# Reading the interface between a minibinder and a RES domain protein

The surface that this binder covers lies mostly near the N-terminus of a RES domain protein from Cytophagales. It includes a strand with accessible backbone, a loop carrying lysine and tyrosine, and a short helix that presents leucine and phenylalanine. The binder has 90 residues arranged in four helices.

Target sequence: MPTLYRIIRDKYRHEPLSVTGSRLFGGRWNPKGVGVLYATSTPELGLVETLAHAPAIRYEELPTYWVFSLAVPDDIRYYHRNELPDYWQDDTYERTQTWLKDWLNNPDSLGVAVPSVLVPLSYNVILHPAHALFEQIQVVGQEIQPIDRRLWRPVD

Starting binder sequence: SGGTPEENLAELEELIEELEEILARQRAGEGVSPQEAHQAGDATVHSVAQIDPALAEELIRGFLEAEGQDPLEAFIETLKRIYAREKAKR

The two are predicted to dock like this:
Amino acid sequence: MPTLYRIIRDKYRHEPLSVTGSRLFGGRWNPKGVGVLYATSTPELGLVETLAHAPAIRYEELPTYWVFSLAVPDDIRYYHRNELPDYWQDDTYERTQTWLKDWLNNPDSLGVAVPSVLVPLSYNVILHPAHALFEQIQVVGQEIQPIDRRLWRPVD
Amino acid sequence: SGGTPEENLAELEELIEELEEILARQRAGEGVSPQEAHQAGDATVHSVAQIDPALAEELIRGFLEAEGQDPLEAFIETLKRIYAREKAKR
């Protein structure tokens, strides 16, 4: 079973496998109303994704983050960049959500792995709660994810 | 956590404020962290469920059935009604 990762802010860490928030807000690959679980193939990608979207605040004001390690059944379809549509990195998500609609509506795999826009050689993994294997996902580790000061530089 | 009714309502009030800030940033065209927004939504449903799982079901159903309205706005409106009802029981 591969290990996948989620970086979760301390105040929100009670439901590491919930898809309700992604259903509310949508994401690059899922429209509002369709909940999926986003995880990363490596913990360092999870950290990069977290810091890239963090608000521009002082280092001392950063919240505490946790890294959750997930044991996931190995039923994940990997897409390489050359298999993705030209618009996969677009700033608006309607077309990427439409491209994945058949899997979202009827998942024939537990997950889909797509390259990260931030680190294209690494994967964001999308896990579908309607797939029978989803309930076999287990949290196998959780620990505070330190943010070294050298990783945090406010942009001038 | 299995807090007191007062502690649960205070946590819920704080989450309402956070969700309203997210909505305000969206309306202003400002950036919103997708991961933080997803997690705030997850935490809110968890907090409501700690009060009563049936209320969490009401919240989710109200959100999913809100046609023609912004989903986040519908979620917050339902949440505020639940909060007011639970506070009034005290």

All structures here are computed, and each reported effect reflects a model's assessment of the interface rather than a measurement. Every mutant is built on and compared with the template, meaning the best design so far, which at first is the starting binder.

## His38→Gln

Can glutamine stand in for the histidine on binder helix 2? It can: the mutant is predicted to bind about as tightly, and the template stays as it is. Binder His38 rests against target Gly21, Ser22, Phe25 and Tyr38 and hydrogen-bonds to the backbone of Gly26. Glutamine keeps all of this except the Tyr38 contact, suggesting that an amide can do much of the ring's work. Elsewhere, binder Glu14 gains a salt bridge to target Lys11.

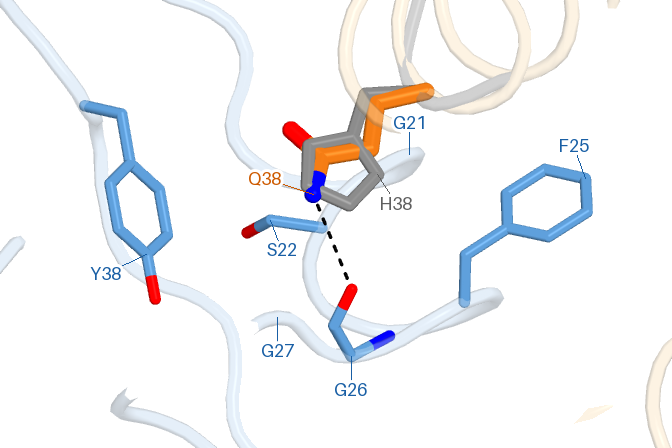
His38→Gln, with the old side chain in gray, the new one in orange, and target residues including Gly21, Ser22, Phe25, Gly26 and Tyr38 in blue. In every panel, a dashed line is a polar contact in that particular model; only those that persist from model to model count as bonds in the text.

## Asp42→Ser

What happens when the aspartate one turn along helix 2 becomes serine? This mutant is predicted to bind more weakly and is set aside. Binder Asp42 lies against target Ser18 and hydrogen-bonds to it and to the backbone of Thr20 and Gly21. Serine retains the bonds to Ser18 and Gly21 but loses the rest. These target residues sit at the start of a helix, where backbone NH groups generally welcome a negative charge, so a small, neutral side chain is probably a poorer partner.

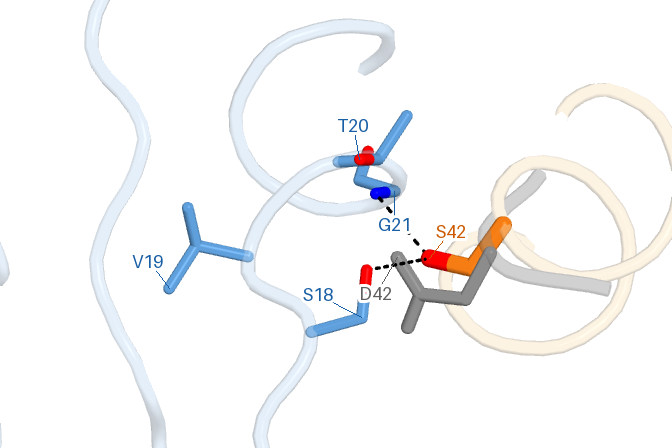
Asp42→Ser beside target Ser18, Val19, Thr20 and Gly21.

## Gln39→Ile

How does isoleucine fare in place of the glutamine on helix 2? Binding is predicted to be far weaker, so the template keeps Gln39. The glutamine hydrogen-bonds to the backbone of target Ile7 and Arg9 while nestling against Ile8 and Tyr12. The mutant cannot be placed reliably on the target, leaving no new contacts to inspect. A likely cause is that isoleucine's branched hydrocarbon cannot satisfy the strand's polar backbone.

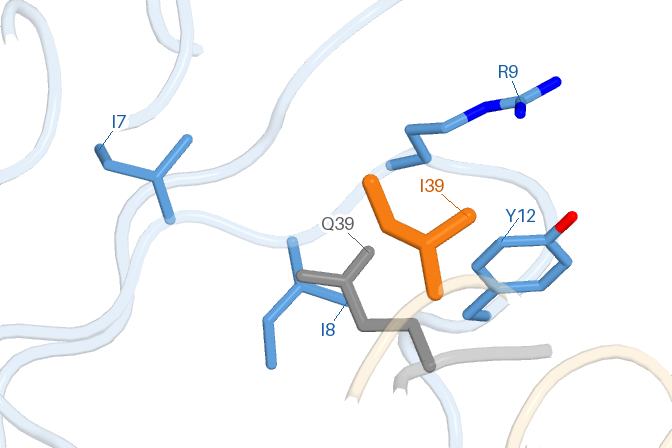
Gln39→Ile with target Ile7, Ile8, Arg9 and Tyr12.

## Ala43→Pro

What does proline do at position 43 of the same helix? The mutant is predicted to bind far more weakly, and alanine stays. Binder Ala43 sits against target Tyr12, whereas the proline version yields no trustworthy arrangement of the complex. Proline lacks the backbone NH that a helix needs, so it may distort the segment carrying binder Gln39 and Asp42.

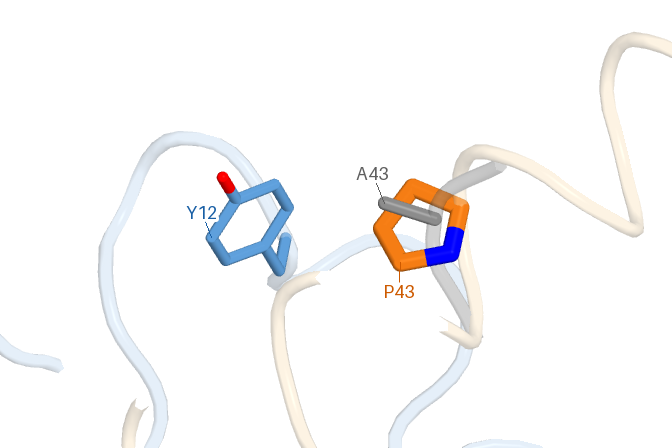
Ala43→Pro next to target Tyr12.

## Asp42→Glu

Does lengthening the acid at position 42 matter? Predicted binding is essentially unchanged, and the template retains aspartate. Glutamate gives up the hydrogen bonds to target Ser18 and Thr20, keeps the one to the Gly21 backbone, and lies against each of these residues. Since serine and glutamate both lose the Thr20 bond, that loss alone is unlikely to explain serine's result. Charge, or enough side chain to fill the site, seems more important.

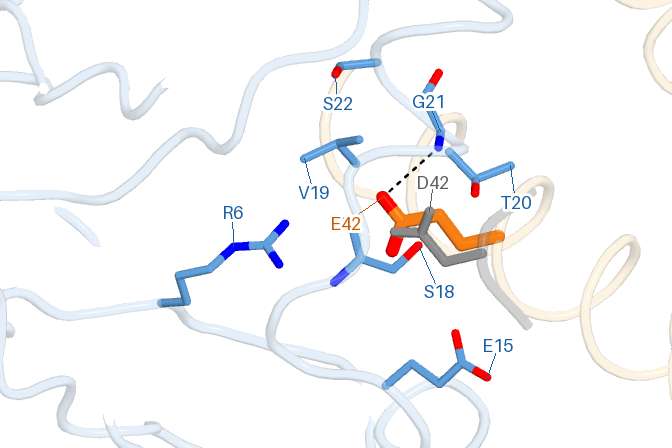
Asp42→Glu among target Arg6, Glu15, Ser18, Thr20 and Gly21.

## Glu18→Asp

And what if an acid on helix 1 is shortened? This mutant is predicted to bind more tightly and becomes the template. Like the glutamate, binder Asp18 forms a salt bridge with target Lys11 and a hydrogen bond with Tyr12, but it also settles against the lysine.

Contacts appear farther away too, pairing binder Pro34 with target Tyr93, binder Ile60 with target Thr20, and binder Phe75 with target Phe25. The shorter side chain may allow the whole binder to sit more snugly.

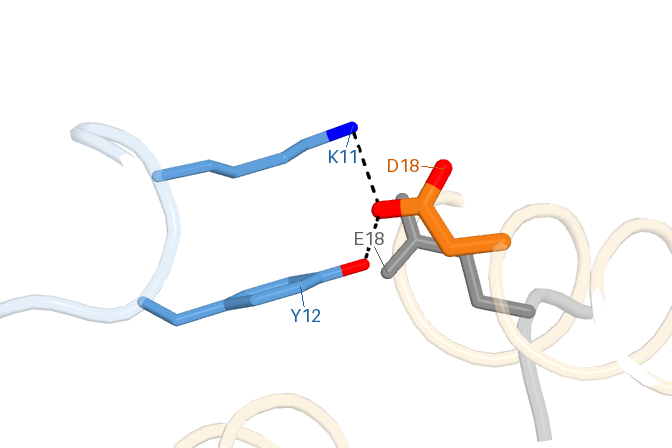
Glu18→Asp facing target Lys11 and Tyr12.

## Arg25→Val

What follows from exchanging an arginine later in helix 1 for valine? The result is predicted to bind far more weakly, so Arg25 remains. In the template, binder Arg25 reaches target Pro55, while valine finds no consistent partner.

Binder Ile60 and Leu64 also lose touch with target Thr20 and Arg23, respectively, and binder Pro34 trades target Tyr93 for His53. A salt bridge gained between binder Glu36 and target Arg9 evidently does not compensate. The long arginine may help hold the binder's orientation.

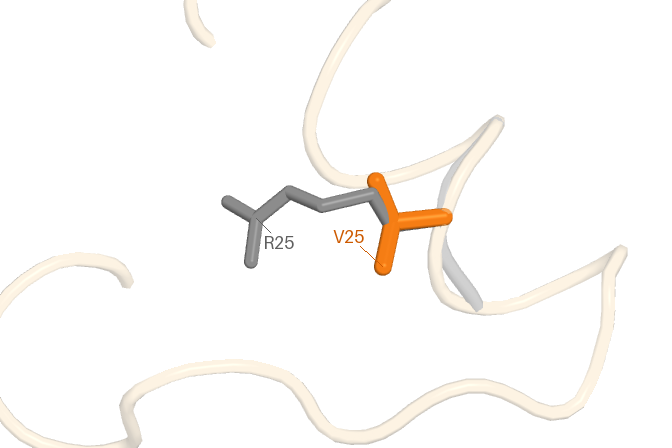
Arg25→Val, with the old binder superimposed on the new pose and no target residue near enough to draw.

## Leu64→Tyr

Would an aromatic ring on helix 3 make a difference? The mutant is predicted to bind about as well as the template, which keeps leucine. Binder Leu64 touches target Arg23, Leu24 and Lys32, but tyrosine meets only Leu24. Also lost are the hydrogen bonds from binder Gln39 to target Arg9 and from the binder Phe63 backbone to target Lys32, along with binder Ile60's contact with target Thr20. The contacts do not explain why these losses cost so little.

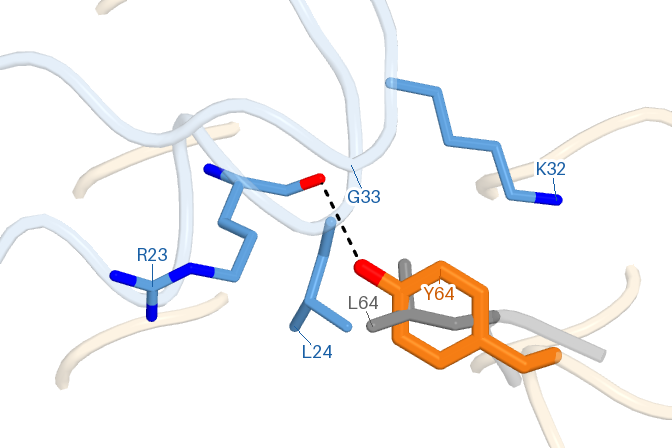
Leu64→Tyr near target Arg23, Leu24, Lys32 and Gly33.

## Asp42→Ser alongside Asp18

How does serine at position 42 behave now that the binder carries Asp18? Once again it is predicted to bind more weakly, and Asp42 is retained. The local picture repeats: hydrogen bonds to target Ser18 and Gly21 survive, while the Thr20 bond and the close fit against Ser18 disappear.

Binder Leu15, Pro34 and His46 also part from target Tyr12, Tyr93 and His14, respectively. Target Arg9 gains a salt bridge with binder Glu36 but comes near the like charge of binder Arg25. The same outcome on both templates points to a local preference for the acid.

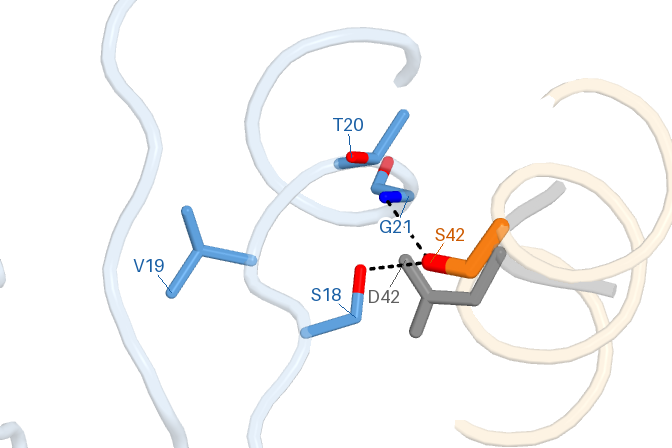
Asp42→Ser with target Ser18, Val19, Thr20 and Gly21.

## Ala37→Leu

Is there room for leucine at position 37 on helix 2? There is, and with tighter binding predicted, the substitution joins Asp18 in the template. Both alanine and leucine contact target Phe25, and no new partner appears. The larger side chain plausibly covers more of the aromatic ring, shielding additional hydrophobic surface from water.

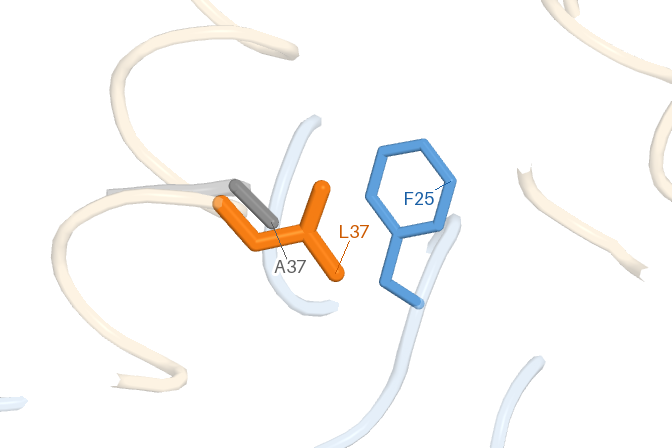
Ala37→Leu against target Phe25.

## Phe63→Val

What comes of trimming a phenylalanine on helix 3 to valine? The mutant is predicted to bind more tightly, so Val63 is carried forward too. Binder Phe63 lies against target Leu24, Phe25 and Lys32. Valine keeps only the Leu24 contact and the hydrogen bond from its own backbone to Lys32.

Meanwhile, binder Pro71 on helix 4 now meets target Phe25 and Lys32. Removing the ring may let this neighbor approach, which shows why a substitution should be read together with its surroundings.

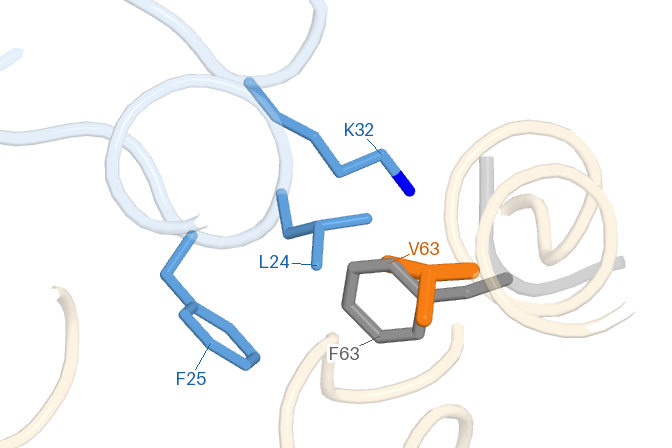
Phe63→Val beside target Leu24, Phe25 and Lys32.

## Val32→Thr

Does a hydroxyl in the loop before helix 2 change anything? Predicted binding holds level, and the template is unchanged. Binder Val32 only grazes target His53, as does the similarly shaped threonine. Such a marginal position probably has little reason to favor either.

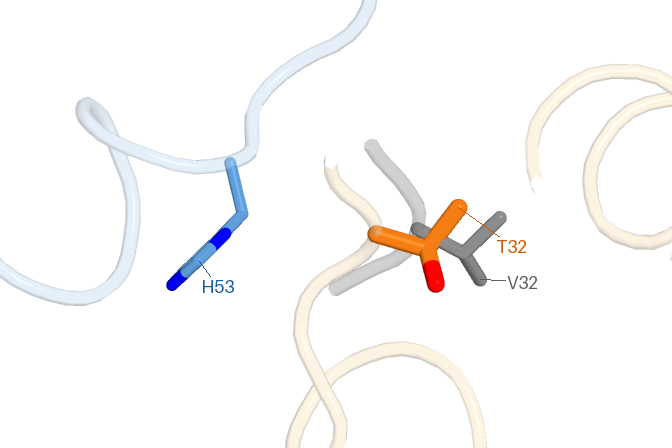
Val32→Thr near target His53.

## Ile60→Val

What is the effect of removing a carbon from the isoleucine on helix 3? This mutant is predicted to bind with much the same strength, and Ile60 stays. Isoleucine spans target Thr20 and Leu24, whereas valine reaches only Leu24. Binder Glu14 also picks up a salt bridge to target Lys11, so the Thr20 contact may be either minor or offset.

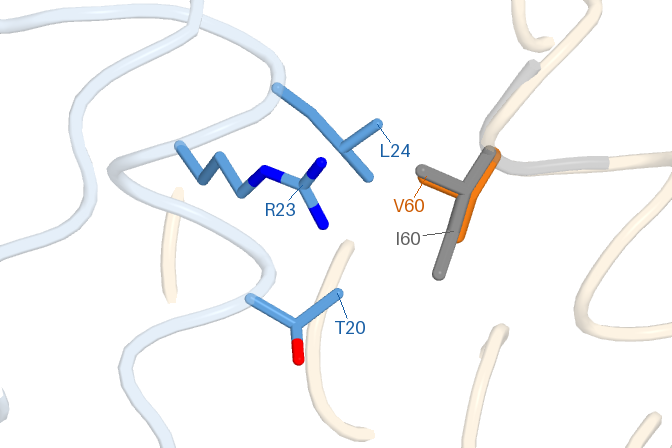
Ile60→Val with target Thr20, Arg23 and Leu24.

## Pro34→Leu

How does leucine compare with proline at the start of helix 2? The two are predicted to bind about equally, so the template keeps proline. Binder Pro34 merely brushes target His53. Leucine reaches target Gly27 and Tyr93, and binder Gln35 gains a hydrogen bond to target Thr50. These additions might be balanced by the loss of proline's rigidity, which suits the first turn of a helix.

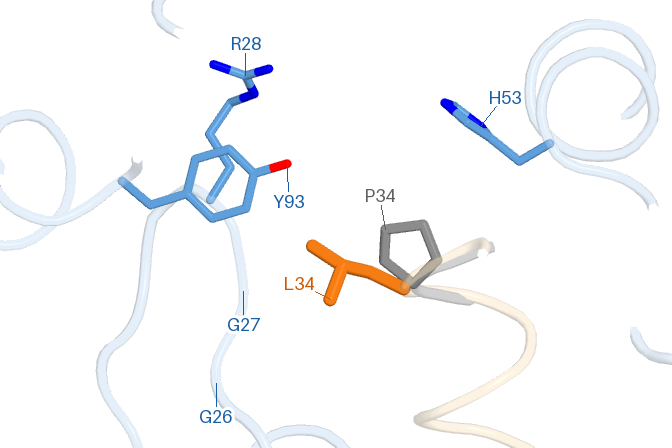
Pro34→Leu among target Gly26, Gly27, Arg28, His53 and Tyr93.

## His38→Phe

What if the ring at binder position 38 is entirely nonpolar? No appreciable change in binding is predicted, and histidine remains. Phenylalanine preserves the contacts with target Gly21, Ser22, Phe25 and Tyr38, and leans on Gly26 without hydrogen-bonding to it. The backbone of binder Ala66 gains a bond to target Lys32. Together with the glutamine mutant, this suggests that different chemistries can fill the site.

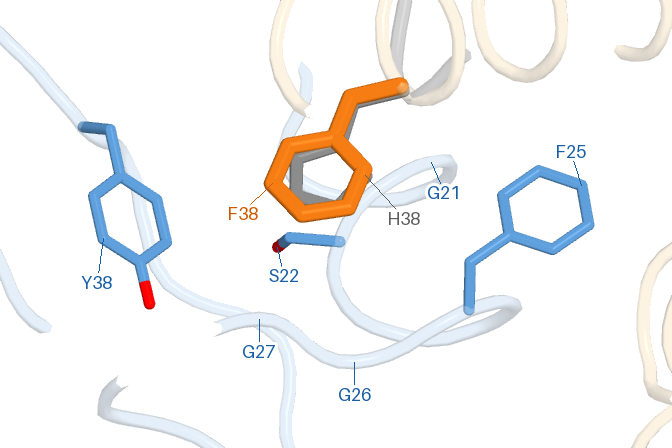
His38→Phe surrounded by target Gly21, Ser22, Phe25, Gly26 and Tyr38.

## Pro34→His

Does a polar ring at the start of helix 2 shift the balance? The mutant is predicted to bind neither more tightly nor more weakly to any clear degree, leaving the template as it is. Where proline skims target His53, histidine contacts Gly27 and Tyr93 and hydrogen-bonds to the backbone of Arg28. As with leucine, extra contacts at this edge bring no evident benefit.

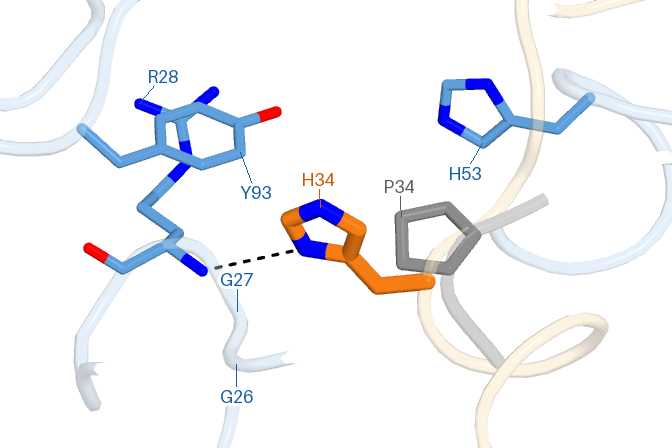
Pro34→His beside target Gly26, Gly27, Arg28, His53 and Tyr93.

## Glu18→Asp + Ala37→Leu + Phe63→Val

The best design in the series combines these substitutions and is predicted to bind far more tightly than the starting binder, with a confidently modelled interface.

Final binder sequence: SGGTPEENLAELEELIEDLEEILARQRAGEGVSPQELHQAGDATVHSVAQIDPALAEELIRGVLEAEGQDPLEAFIETLKRIYAREKAKR

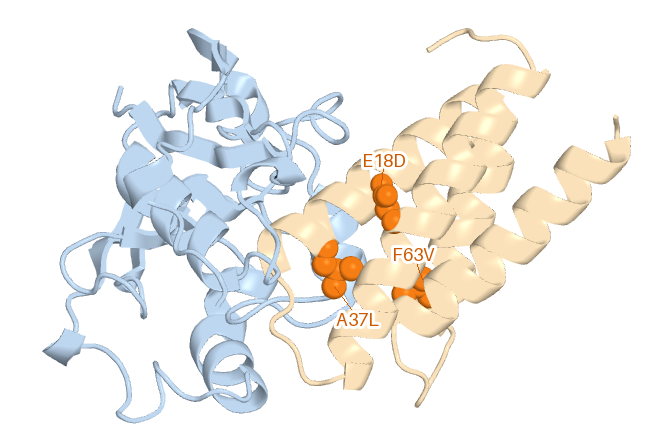
The whole final complex, with the target in pale blue, the binder in pale orange, and side chains that differ from the start as orange spheres.

What, then, does this target want from a binder? The predictions favor an unbroken helix 2 that offers Gln39 to the target's strand backbone, an acid at position 42 to the start of its short helix, and Ala43 to its Tyr12. On binder helix 1, they favor the short Asp18 beside target Lys11 and Tyr12, and the long Arg25 reaching target Pro55.

Around target Leu24 and Phe25, the preference is for hydrophobic side chains sized to fit: leucine over alanine at binder position 37, but valine over phenylalanine at 63, with binder Pro71, Leu72 and Phe75 completing the cover. Binder positions 32, 34, 38, 60 and 64 tolerate the alternatives tried without a predicted gain. The substitutions to avoid, on these predictions, are serine at 42 and, above all, valine at 25, isoleucine at 39 and proline at 43.